# Mutating a minibinder against a zinc resistance-associated protein

The binder covers a helical surface of the zinc resistance-associated protein from Halothiobacillus, where methionines, leucine and aromatic side chains lie among charged and polar ones. It is a 70-residue minibinder that approaches mainly through helices 1 and 4.

Target sequence: MRLKTKWVGGLAGMALSFGMVLPAQAELSASTRAELAPPIVALMPIVLNNEQALGLDAKQKAFFADWVKKMPPRRESVEHHLAELRIELRHVLLDGGTRDQRDHLVQQIGAETAHLVMMRSLCVETLREQLTAEQFKKVVAMYRQGQH

Starting binder: MNLIEVLDRAEEALEEIIRADPDLPPEEAKDEAFRRLYNEDPEFREWADRKSKPQLKALLFVAYLNVVNR

Folding the sequences together gives this model.
């Protein structure tokens, strides 16, 4: 159940730093969920969808074609494994399991989450190296604007 | 040499090392892989010499987990 709006009427239009009004609380909760749902960063789709606007040369295009062939399967394997771990932990919590099972799955989820985040960090570093400074700045600007 | 090729080679080396000694602690496996690649692969060495220590650590972290969680 999403955060209810039962406090909306209390101090609506009077959100003067009280921090207790449900609309402000609901906004913080929705903003928090919105930040947690997508990948921490994803720039490669922007590059691939804007090759002409970015002015990619032939060497850059060849590199990104090779990247798309080789790197998504690695990331998807991690994402799949993380999803499996999350499903299994849910079953352990709901259907009963040992504390050792829970603790092990929690550790694995933590490790695979760090694994995935580091892969995305390496992707950003690669883009910074393979693109010119101007191209990279444009990709970041597009990302911040929500473009693809 | 680019990140894709470096990652391929790091994973390959780690696969061999872990297969030979599955109980080797993760940091030791990563250190051994780096040592082999740096000493035996001139292209890797040239690439690695342009990187900071945190960048090298990040590569080996990803490569290691790619292998063990496969």
């Amino acid at each position: 159940m999403r955060l209810k709006t039962k406090w909306v009427g209390g101090l609506a239009g009077m959100a003067l730093s009280f921090g207790m009004v449900l609309p402000a609380q609901a906004e913080l909760s929705a903003s928090t969920r919105a930040e947690l749902a997508p990948p921490i960063v994803a720039l490669m789709p922007i590059v691939l969808n804007n090759e002409q606007a970015l002015g990619l040369d032939a060497k850059q295009k060849a590199f990104f074609a090779d990247w798309v062939k080789k790197m998504p399967p690695r990331r998807e394997s991690v994402e799949h494994h993380l999803a499996e771990l999350r499903i299994e932990l849910r079953h352990v919590l709901l259907d009963g399991g040992t504390r050792d099972q829970r603790d092990h799955l929690v550790q694995q989820i933590g490790a695979e989450t760090a694994h995935l985040v580091m892969m995305r960090s390496l992707c950003v570093e690669t883009l910074r190296e393979q693109l010119t400074a101007e191209q990279f700045k444009k990709v970041v600007a597009m990302y911040r604007q929500g473009q693809h | 040499m680019n990140l894709i090729e470096v990652l391929d080679r790091a994973e390959e080396a780690l696969e061999e090392i872990i297969r030979a000694d599955p109980d080797l602690p993760p940091e030791e496996a990563k250190d051994e892989a780096f040592r082999r690649l740096y000493n035996e692969d001139p292209e890797f060495r040239e690439w690695a010499d342009r990187k900071s220590k945190p960048q090298l650590k990040a590569l080996l972290f990803v490569a290691y987990l790619n292998v063990v969680n496969r």

Every structure and binding outcome here is a computed prediction, with no measured affinity behind it. Each mutant is built on and compared with the reference, the best design so far, beginning with the starting binder. Mutations are always in the binder.

## K51R/N69Y

If K51R/N69Y goes into the binder, is the complex more or less stable?

Result: Less stable, by prediction, so neither mutation is kept. In the loop before helix 4, arginine preserves the salt bridge from position 51 to target E129. Near that helix's end, tyrosine 69 reaches target Q108 and still touches H81 and E112, but loses asparagine's hydrogen bond to E112. That loss may matter, though neither mutation is tested alone.

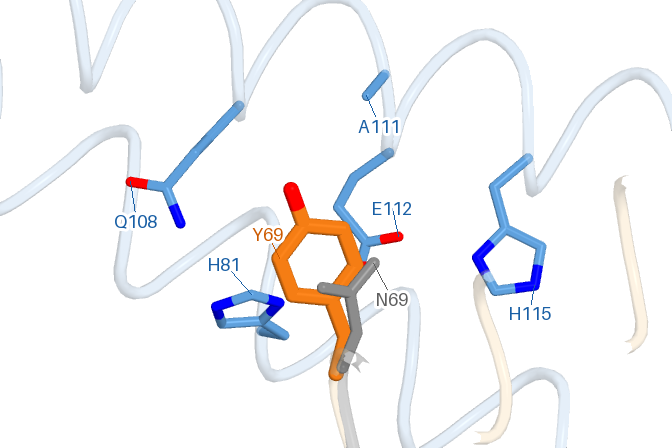
N69Y beside target H81, Q108, A111, E112 and H115, with the old side chain gray, the new one orange and target residues blue. Each close-up shows one of several predicted models, with close polar atoms joined by dashes; the discussion ignores those that don't recur across predictions.

## N2D

Is it correct to say that N2D outperforms the reference in binding?

Result: Incorrect; it is predicted to underperform and is dropped. In the N-terminal loop, aspartate rests against target F63 as asparagine does, but brings a negative charge close to target D66. Repulsion is the likely cost.

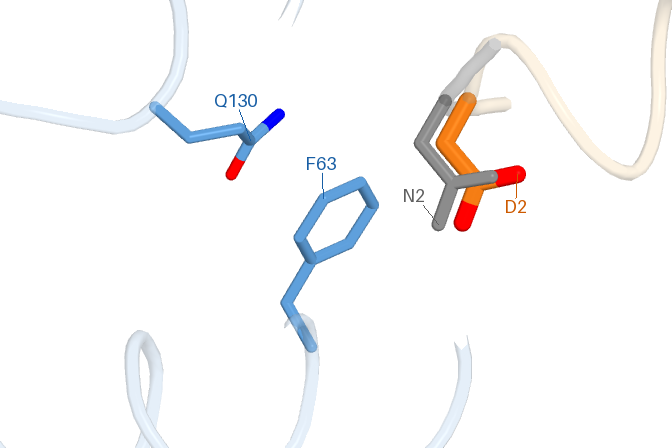
N2D with target F63 and Q130.

## L7M/F61V

Judge L7M/F61V: does binding drop?

Result: No, predicted binding climbs, and this mutant becomes the reference. On helix 1, methionine 7 keeps leucine's contacts with target M71 and R74. On helix 4, valine 61 retains target H115 but gives up the ring's contacts with A114 and M118.

The binder also repositions: its L3 gains target M71 and T126, and its D8 pairs with target K70, while its V62 and L65 lose some contacts. Closer engagement of helix 1 may explain the gain, which cannot be assigned to either mutation.

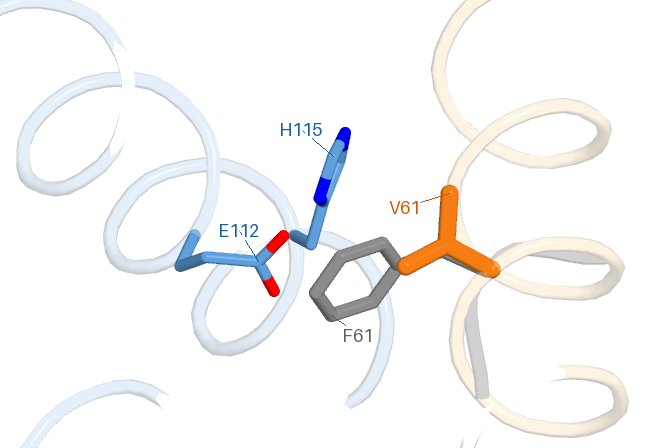
F61V near target E112 and H115, with the old binder laid onto the new pose.

## Q55L

What happens to binding in Q55L?

Result: It likely goes down sharply, and the reference stands. Glutamine 55, on helix 4, hydrogen-bonds to target S121 and E125 and lies against L122. Leucine cannot make those bonds and instead sits against the target's acidic E125 and E129. The binder moves, and its M7 loses target M71 and R74. The glutamine's polar tip probably helps set the binding orientation.

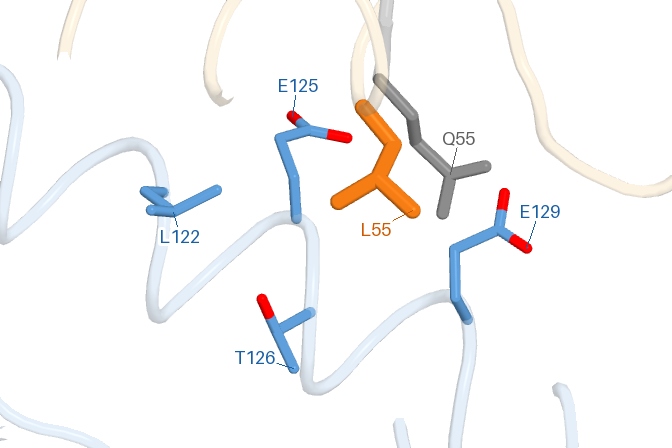
Q55L among target L122, E125, T126 and E129, with the old binder laid onto the new pose.

## K51R/N66H

Is it true that K51R/N66H leaves binding unaffected?

Result: No, binding is expected to rise, and both mutations enter the reference. Arginine 51 keeps lysine's salt bridges to target E125 and E129, though not its contact with L122. On helix 4, histidine 66 trades a hydrogen bond to target S77 for packing across P73, R74 and S77. The ring's broader footprint is a plausible benefit, but this pair does not isolate it.

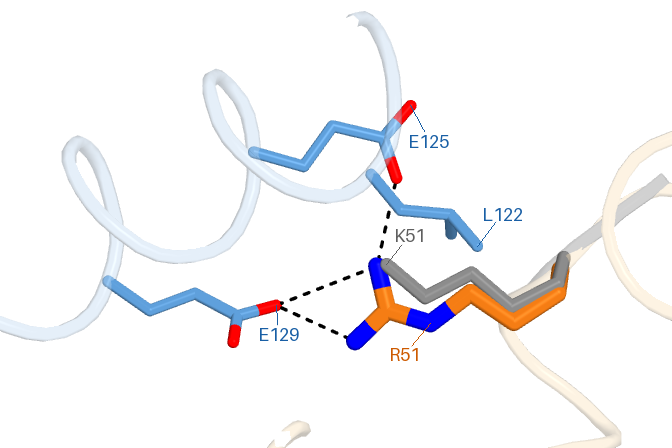
K51R with target L122, E125 and E129.

## R51Y/P54I

Relative to the reference, is R51Y/P54I a tighter or a looser binder?

Result: Looser in the model, so it is set aside. Tyrosine 51 touches target L122 and E125 and hydrogen-bonds to E129, but the salt bridges disappear. Isoleucine 54, early in helix 4, meets target M118 just as proline does. Binder L3 and W47 also lose target T126 and L122, respectively. The missing positive charge is a likely contributor.

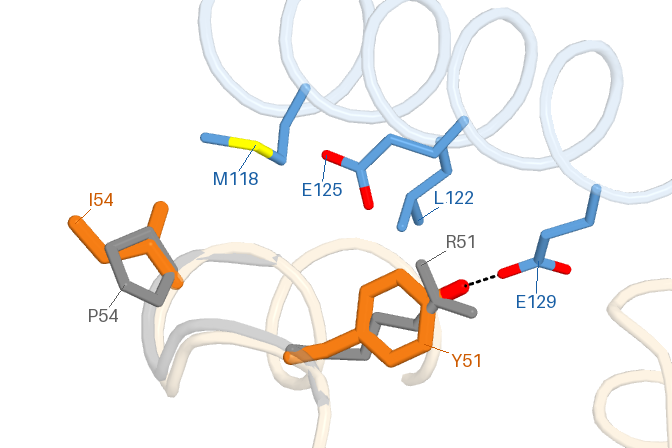
R51Y/P54I with target M118, L122, E125 and E129.

## A58H

With A58H in the binder, is the complex more or less stable?

Result: Much less stable, as modelled; alanine stays. Position 58 on helix 4 faces target H115 and M118. Histidine adds contact with target A114 and a hydrogen bond to H115, but binder Q55 loses its bond to target S121, and binder W47 leaves target L122. The ring seems too bulky here, gaining contacts at its neighbours' expense.

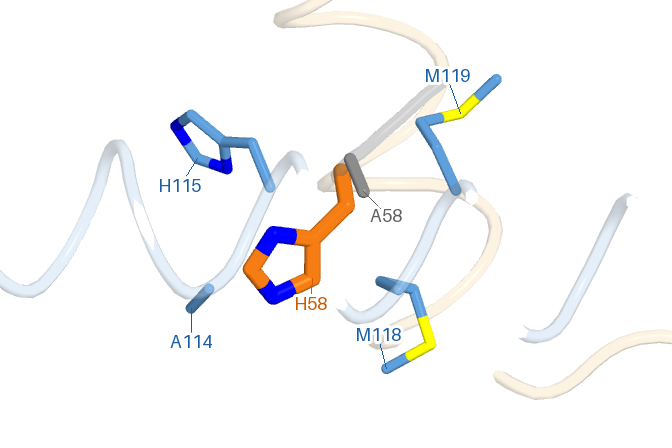
A58H against target A114, H115, M118 and M119.

## V62T

Is it correct to say that V62T binds better than the reference?

Result: Correct; it is predicted to outperform the reference and replaces it. Threonine has nearly valine's shape and touches the same target residues from helix 4: R74, V78 and M119. Nearby, binder L65 gains target S77. A hydroxyl may suit this partly polar spot, but no new hydrogen bond appears, and the contacts do not fully explain the gain.

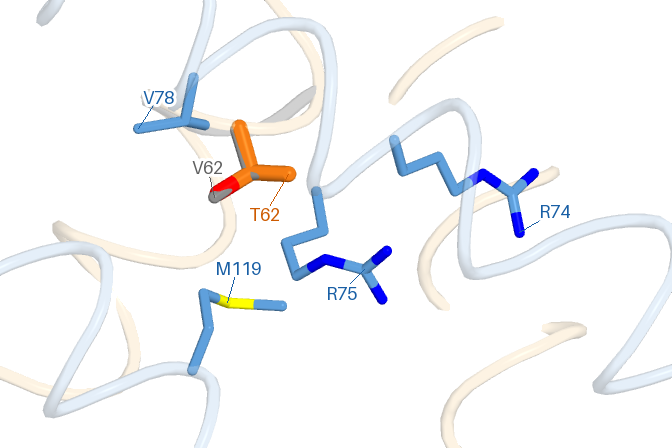
V62T among target R74, R75, V78 and M119.

## Q55W/L65G

Judge Q55W/L65G: does binding drop?

Result: Yes, predicted binding drops steeply, and the pair is discarded. Tryptophan 55 covers target M118, S121 and L122 but forfeits the hydrogen bonds to S121 and E125. Farther along helix 4, leucine 65 lies across target S77, V78 and H81, whereas glycine only grazes S77. Lost bonds, lost packing and glycine's weak helix propensity could all contribute.

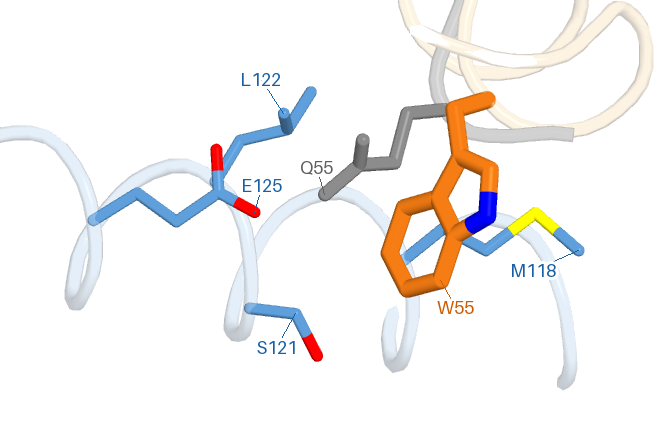
Q55W with target M118, S121, L122 and E125.

## M7D/V61H

What happens to binding in M7D/V61H?

Result: It likely goes down, leaving the reference unchanged. Aspartate 7 gains a salt bridge to target R74 but abandons M71. Histidine 61 keeps target H115 and adds a hydrogen bond to E112. These polar gains may not repay the lost hydrophobic contact and the cost of shedding water, though either mutation could be responsible.

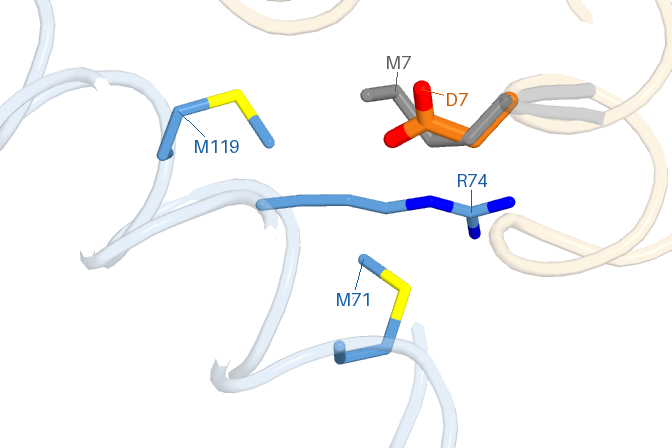
M7D with target M71, R74 and M119.

## P54A

Is it true that P54A leaves binding unaffected?

Result: Yes, predicted binding is essentially unaffected, and the reference keeps proline. Alanine still touches target M118, suggesting that a small side chain suffices and the proline ring is dispensable.

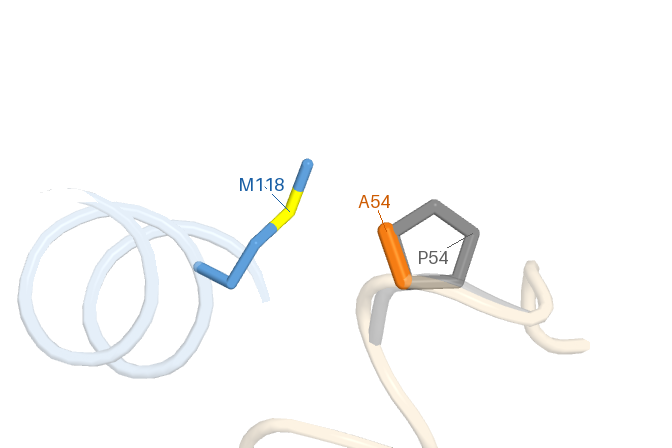
P54A beside target M118.

## I4K/V61L

Relative to the reference, is I4K/V61L a tighter or a looser binder?

Result: Far looser by prediction, so neither mutation is kept. Isoleucine 4 on helix 1 nestles among target F63, D66, W67, K70 and M71. Lysine forms a salt bridge to D66 but loses F63, and binder L3 loses target T126. Leucine 61 adds target E112 to its H115 contact. A charge in the largely hydrophobic site around position 4 is the likelier problem, although it is not isolated.

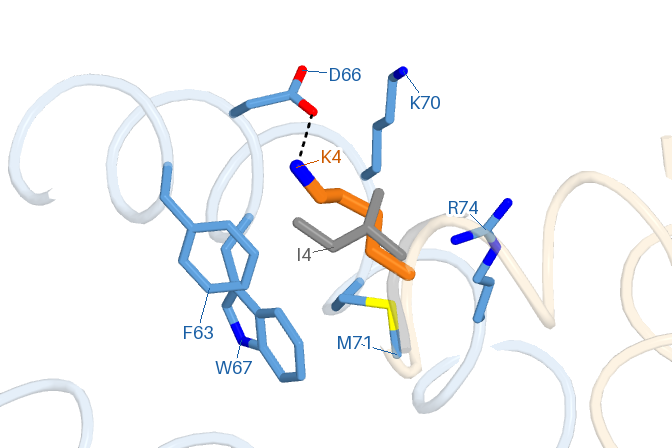
I4K among target F63, D66, W67, K70, M71 and R74.

## A58G

If A58G goes into the binder, is the complex more or less stable?

Result: About equally stable in the model; the reference keeps alanine. Its methyl group touches target H115, M118 and M119, while glycine only brushes H115 and M119. Binder L59 gains target L122, perhaps compensating. Taken with A58H, this suggests that smallness matters more here than the methyl group's contacts.

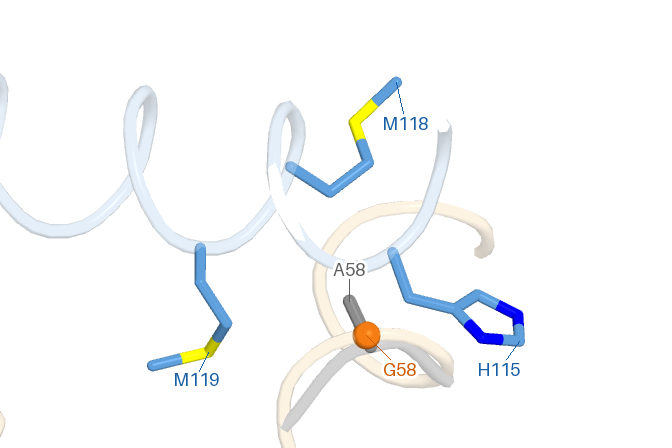
A58G with target H115, M118 and M119.

## M7F/N69S

Is it correct to say that M7F/N69S outperforms the reference?

Result: Incorrect; predicted performance is on par, and the pair is not adopted. Phenylalanine 7 keeps target M71 and R74 and reaches M119. Serine 69 hydrogen-bonds to target S77, which asparagine scarcely reaches. Meanwhile binder R51 loses target L122, and binder A58 loses target M119. Gains and losses may cancel, but position 7 appears to have room for a ring.

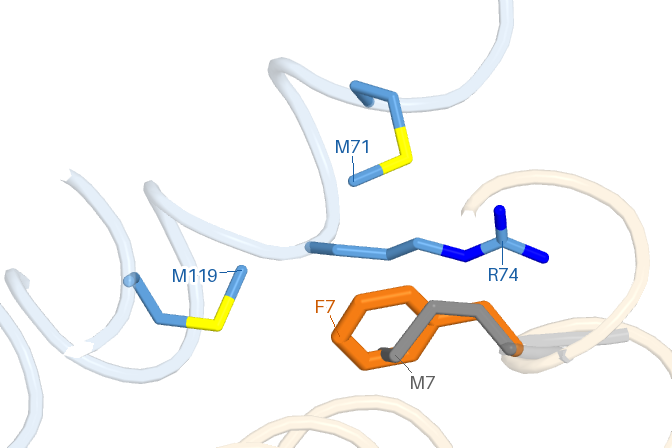
M7F with target M71, R74 and M119.

## E11Q/R51N

Judge E11Q/R51N: does binding drop?

Result: Yes, computed binding drops greatly, and the reference stands. On helix 1, glutamine 11 reduces the salt bridge with target R74 to a hydrogen bond. The short, neutral asparagine 51 loses the bridges to target E125 and E129 and hardly reaches L122 or E125. Binder L3, W47 and P54 also lose contacts. Removing complementary charges at separate sites probably loosens the whole interface.

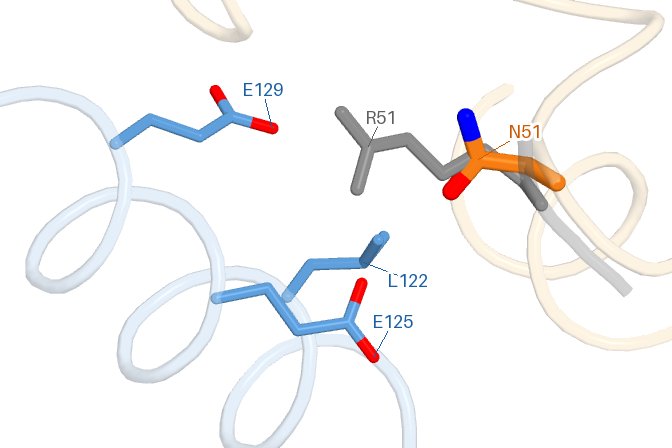
R51N with target L122, E125 and E129.

## R51K/P54A

What happens to binding in R51K/P54A?

Result: It likely stays put, as does the reference. Lysine 51 reproduces arginine's contact with target L122 and its salt bridges to E125 and E129; alanine 54 retains target M118. Since P54A alone is neutral, either positive residue seems to serve at 51. That points tentatively to N66H as the source of the earlier K51R/N66H gain.

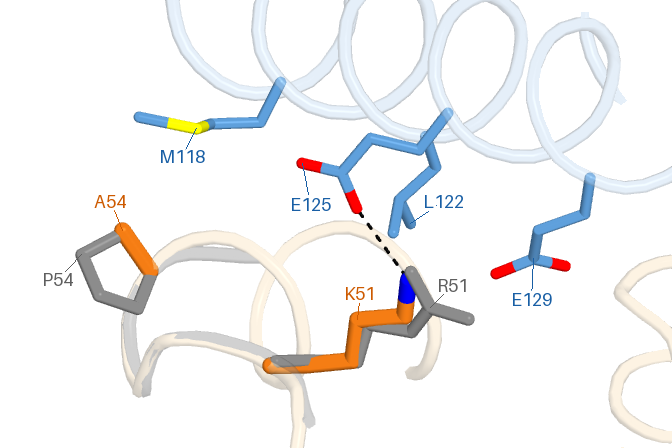
R51K/P54A with target M118, L122, E125 and E129.

## I4A/R51Y

Is it true that I4A/R51Y leaves binding unaffected?

Result: No, binding is expected to fall a long way, and the mutant is dropped. Alanine 4 keeps target M71 and gains a backbone hydrogen bond to R74, but loses F63, D66, W67 and K70. Tyrosine 51 touches target L122 and E125 without salt bridges, although binder R50 now pairs with target E129. The vacated hydrophobic site and the neutralized position 51 may both contribute.

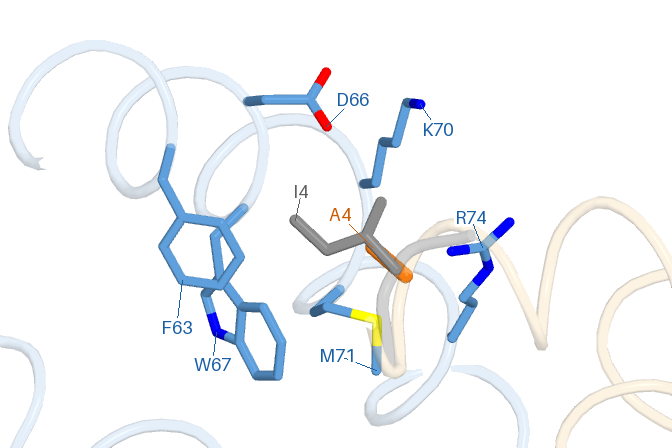
I4A with target F63, D66, W67, K70, M71 and R74.

## E11Y/P54I

Relative to the reference, is E11Y/P54I a tighter or a looser binder?

Result: Much looser, as predicted, so the reference holds. Tyrosine 11 leans on target R74 and hydrogen-bonds to it, but cannot replace glutamate's charge. Isoleucine 54 keeps target M118, while binder A58 loses it. The missing salt bridge is a plausible cause, though branched bulk at 54 may also cost something.

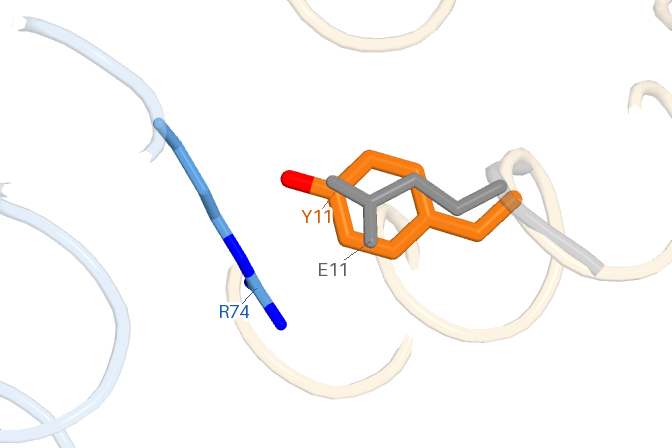
E11Y beside target R74.

## R51N/H66E

With R51N/H66E in the binder, is the complex more or less stable?

Result: Far less stable by computation; neither mutation is kept. Asparagine 51 again loses the salt bridges to target E125 and E129. Glutamate 66 hydrogen-bonds to target S77 and touches R74 without forming a salt bridge, and histidine's contact with P73 is gone. Both the lost charge and the lost ring may matter.

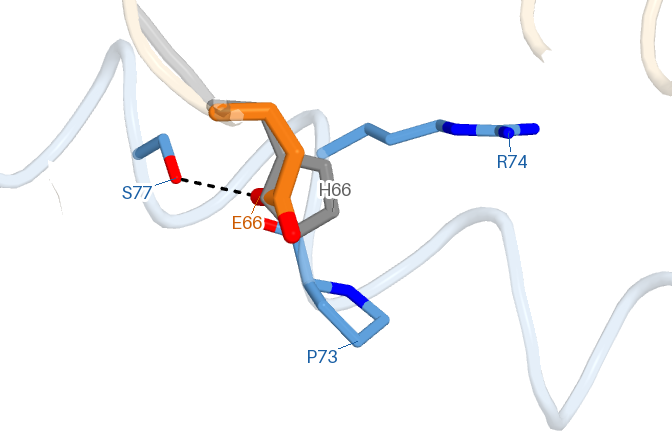
H66E with target P73, R74 and S77.

## The final design and what the target favors

The best design overall carries L7M/K51R/F61V/V62T/N66H. It is predicted to bind far better than the starting binder, with a confidently modelled interface.

Final binder: MNLIEVMDRAEEALEEIIRADPDLPPEEAKDEAFRRLYNEDPEFREWADRRSKPQLKALLVTAYLHVVNR

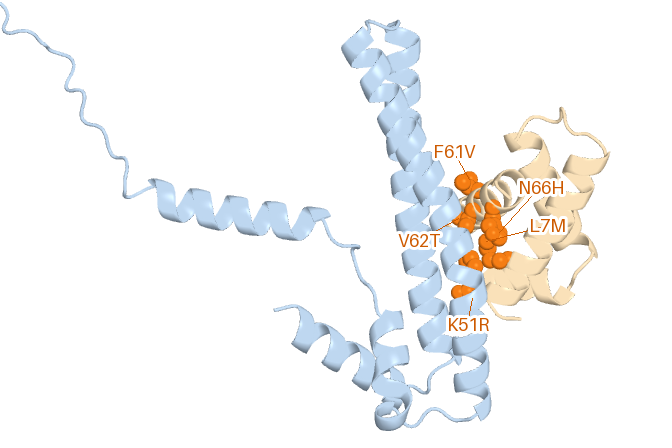
The whole final complex, with the target pale blue, the binder pale orange and side chains that differ from the start as orange spheres.

On binder helix 1, the predictions favor hydrophobic L3 and I4 over the target patch around F63, W67 and M71, with methionine or possibly phenylalanine at 7. Binder D8 and E11 supply negative charge for target K70 and R74. In the loop, arginine or lysine at 51 complements target E125 and E129.

On helix 4, they favor glutamine at 55 to hydrogen-bond with target S121 and E125, alanine or glycine at 58, and threonine at 62. Proline or alanine serves at 54. Valine 61 against target H115, leucine 65 against V78 and H81, and histidine 66 across P73, R74 and S77 complete the surface, though their evidence comes from paired mutations.

The clearest things to avoid are an acid at 2, a hydrophobic replacement at 55 and bulk at 58. Paired mutations also argue against charging or shrinking position 4, placing an acid at 7, and neutralizing 11 or 51.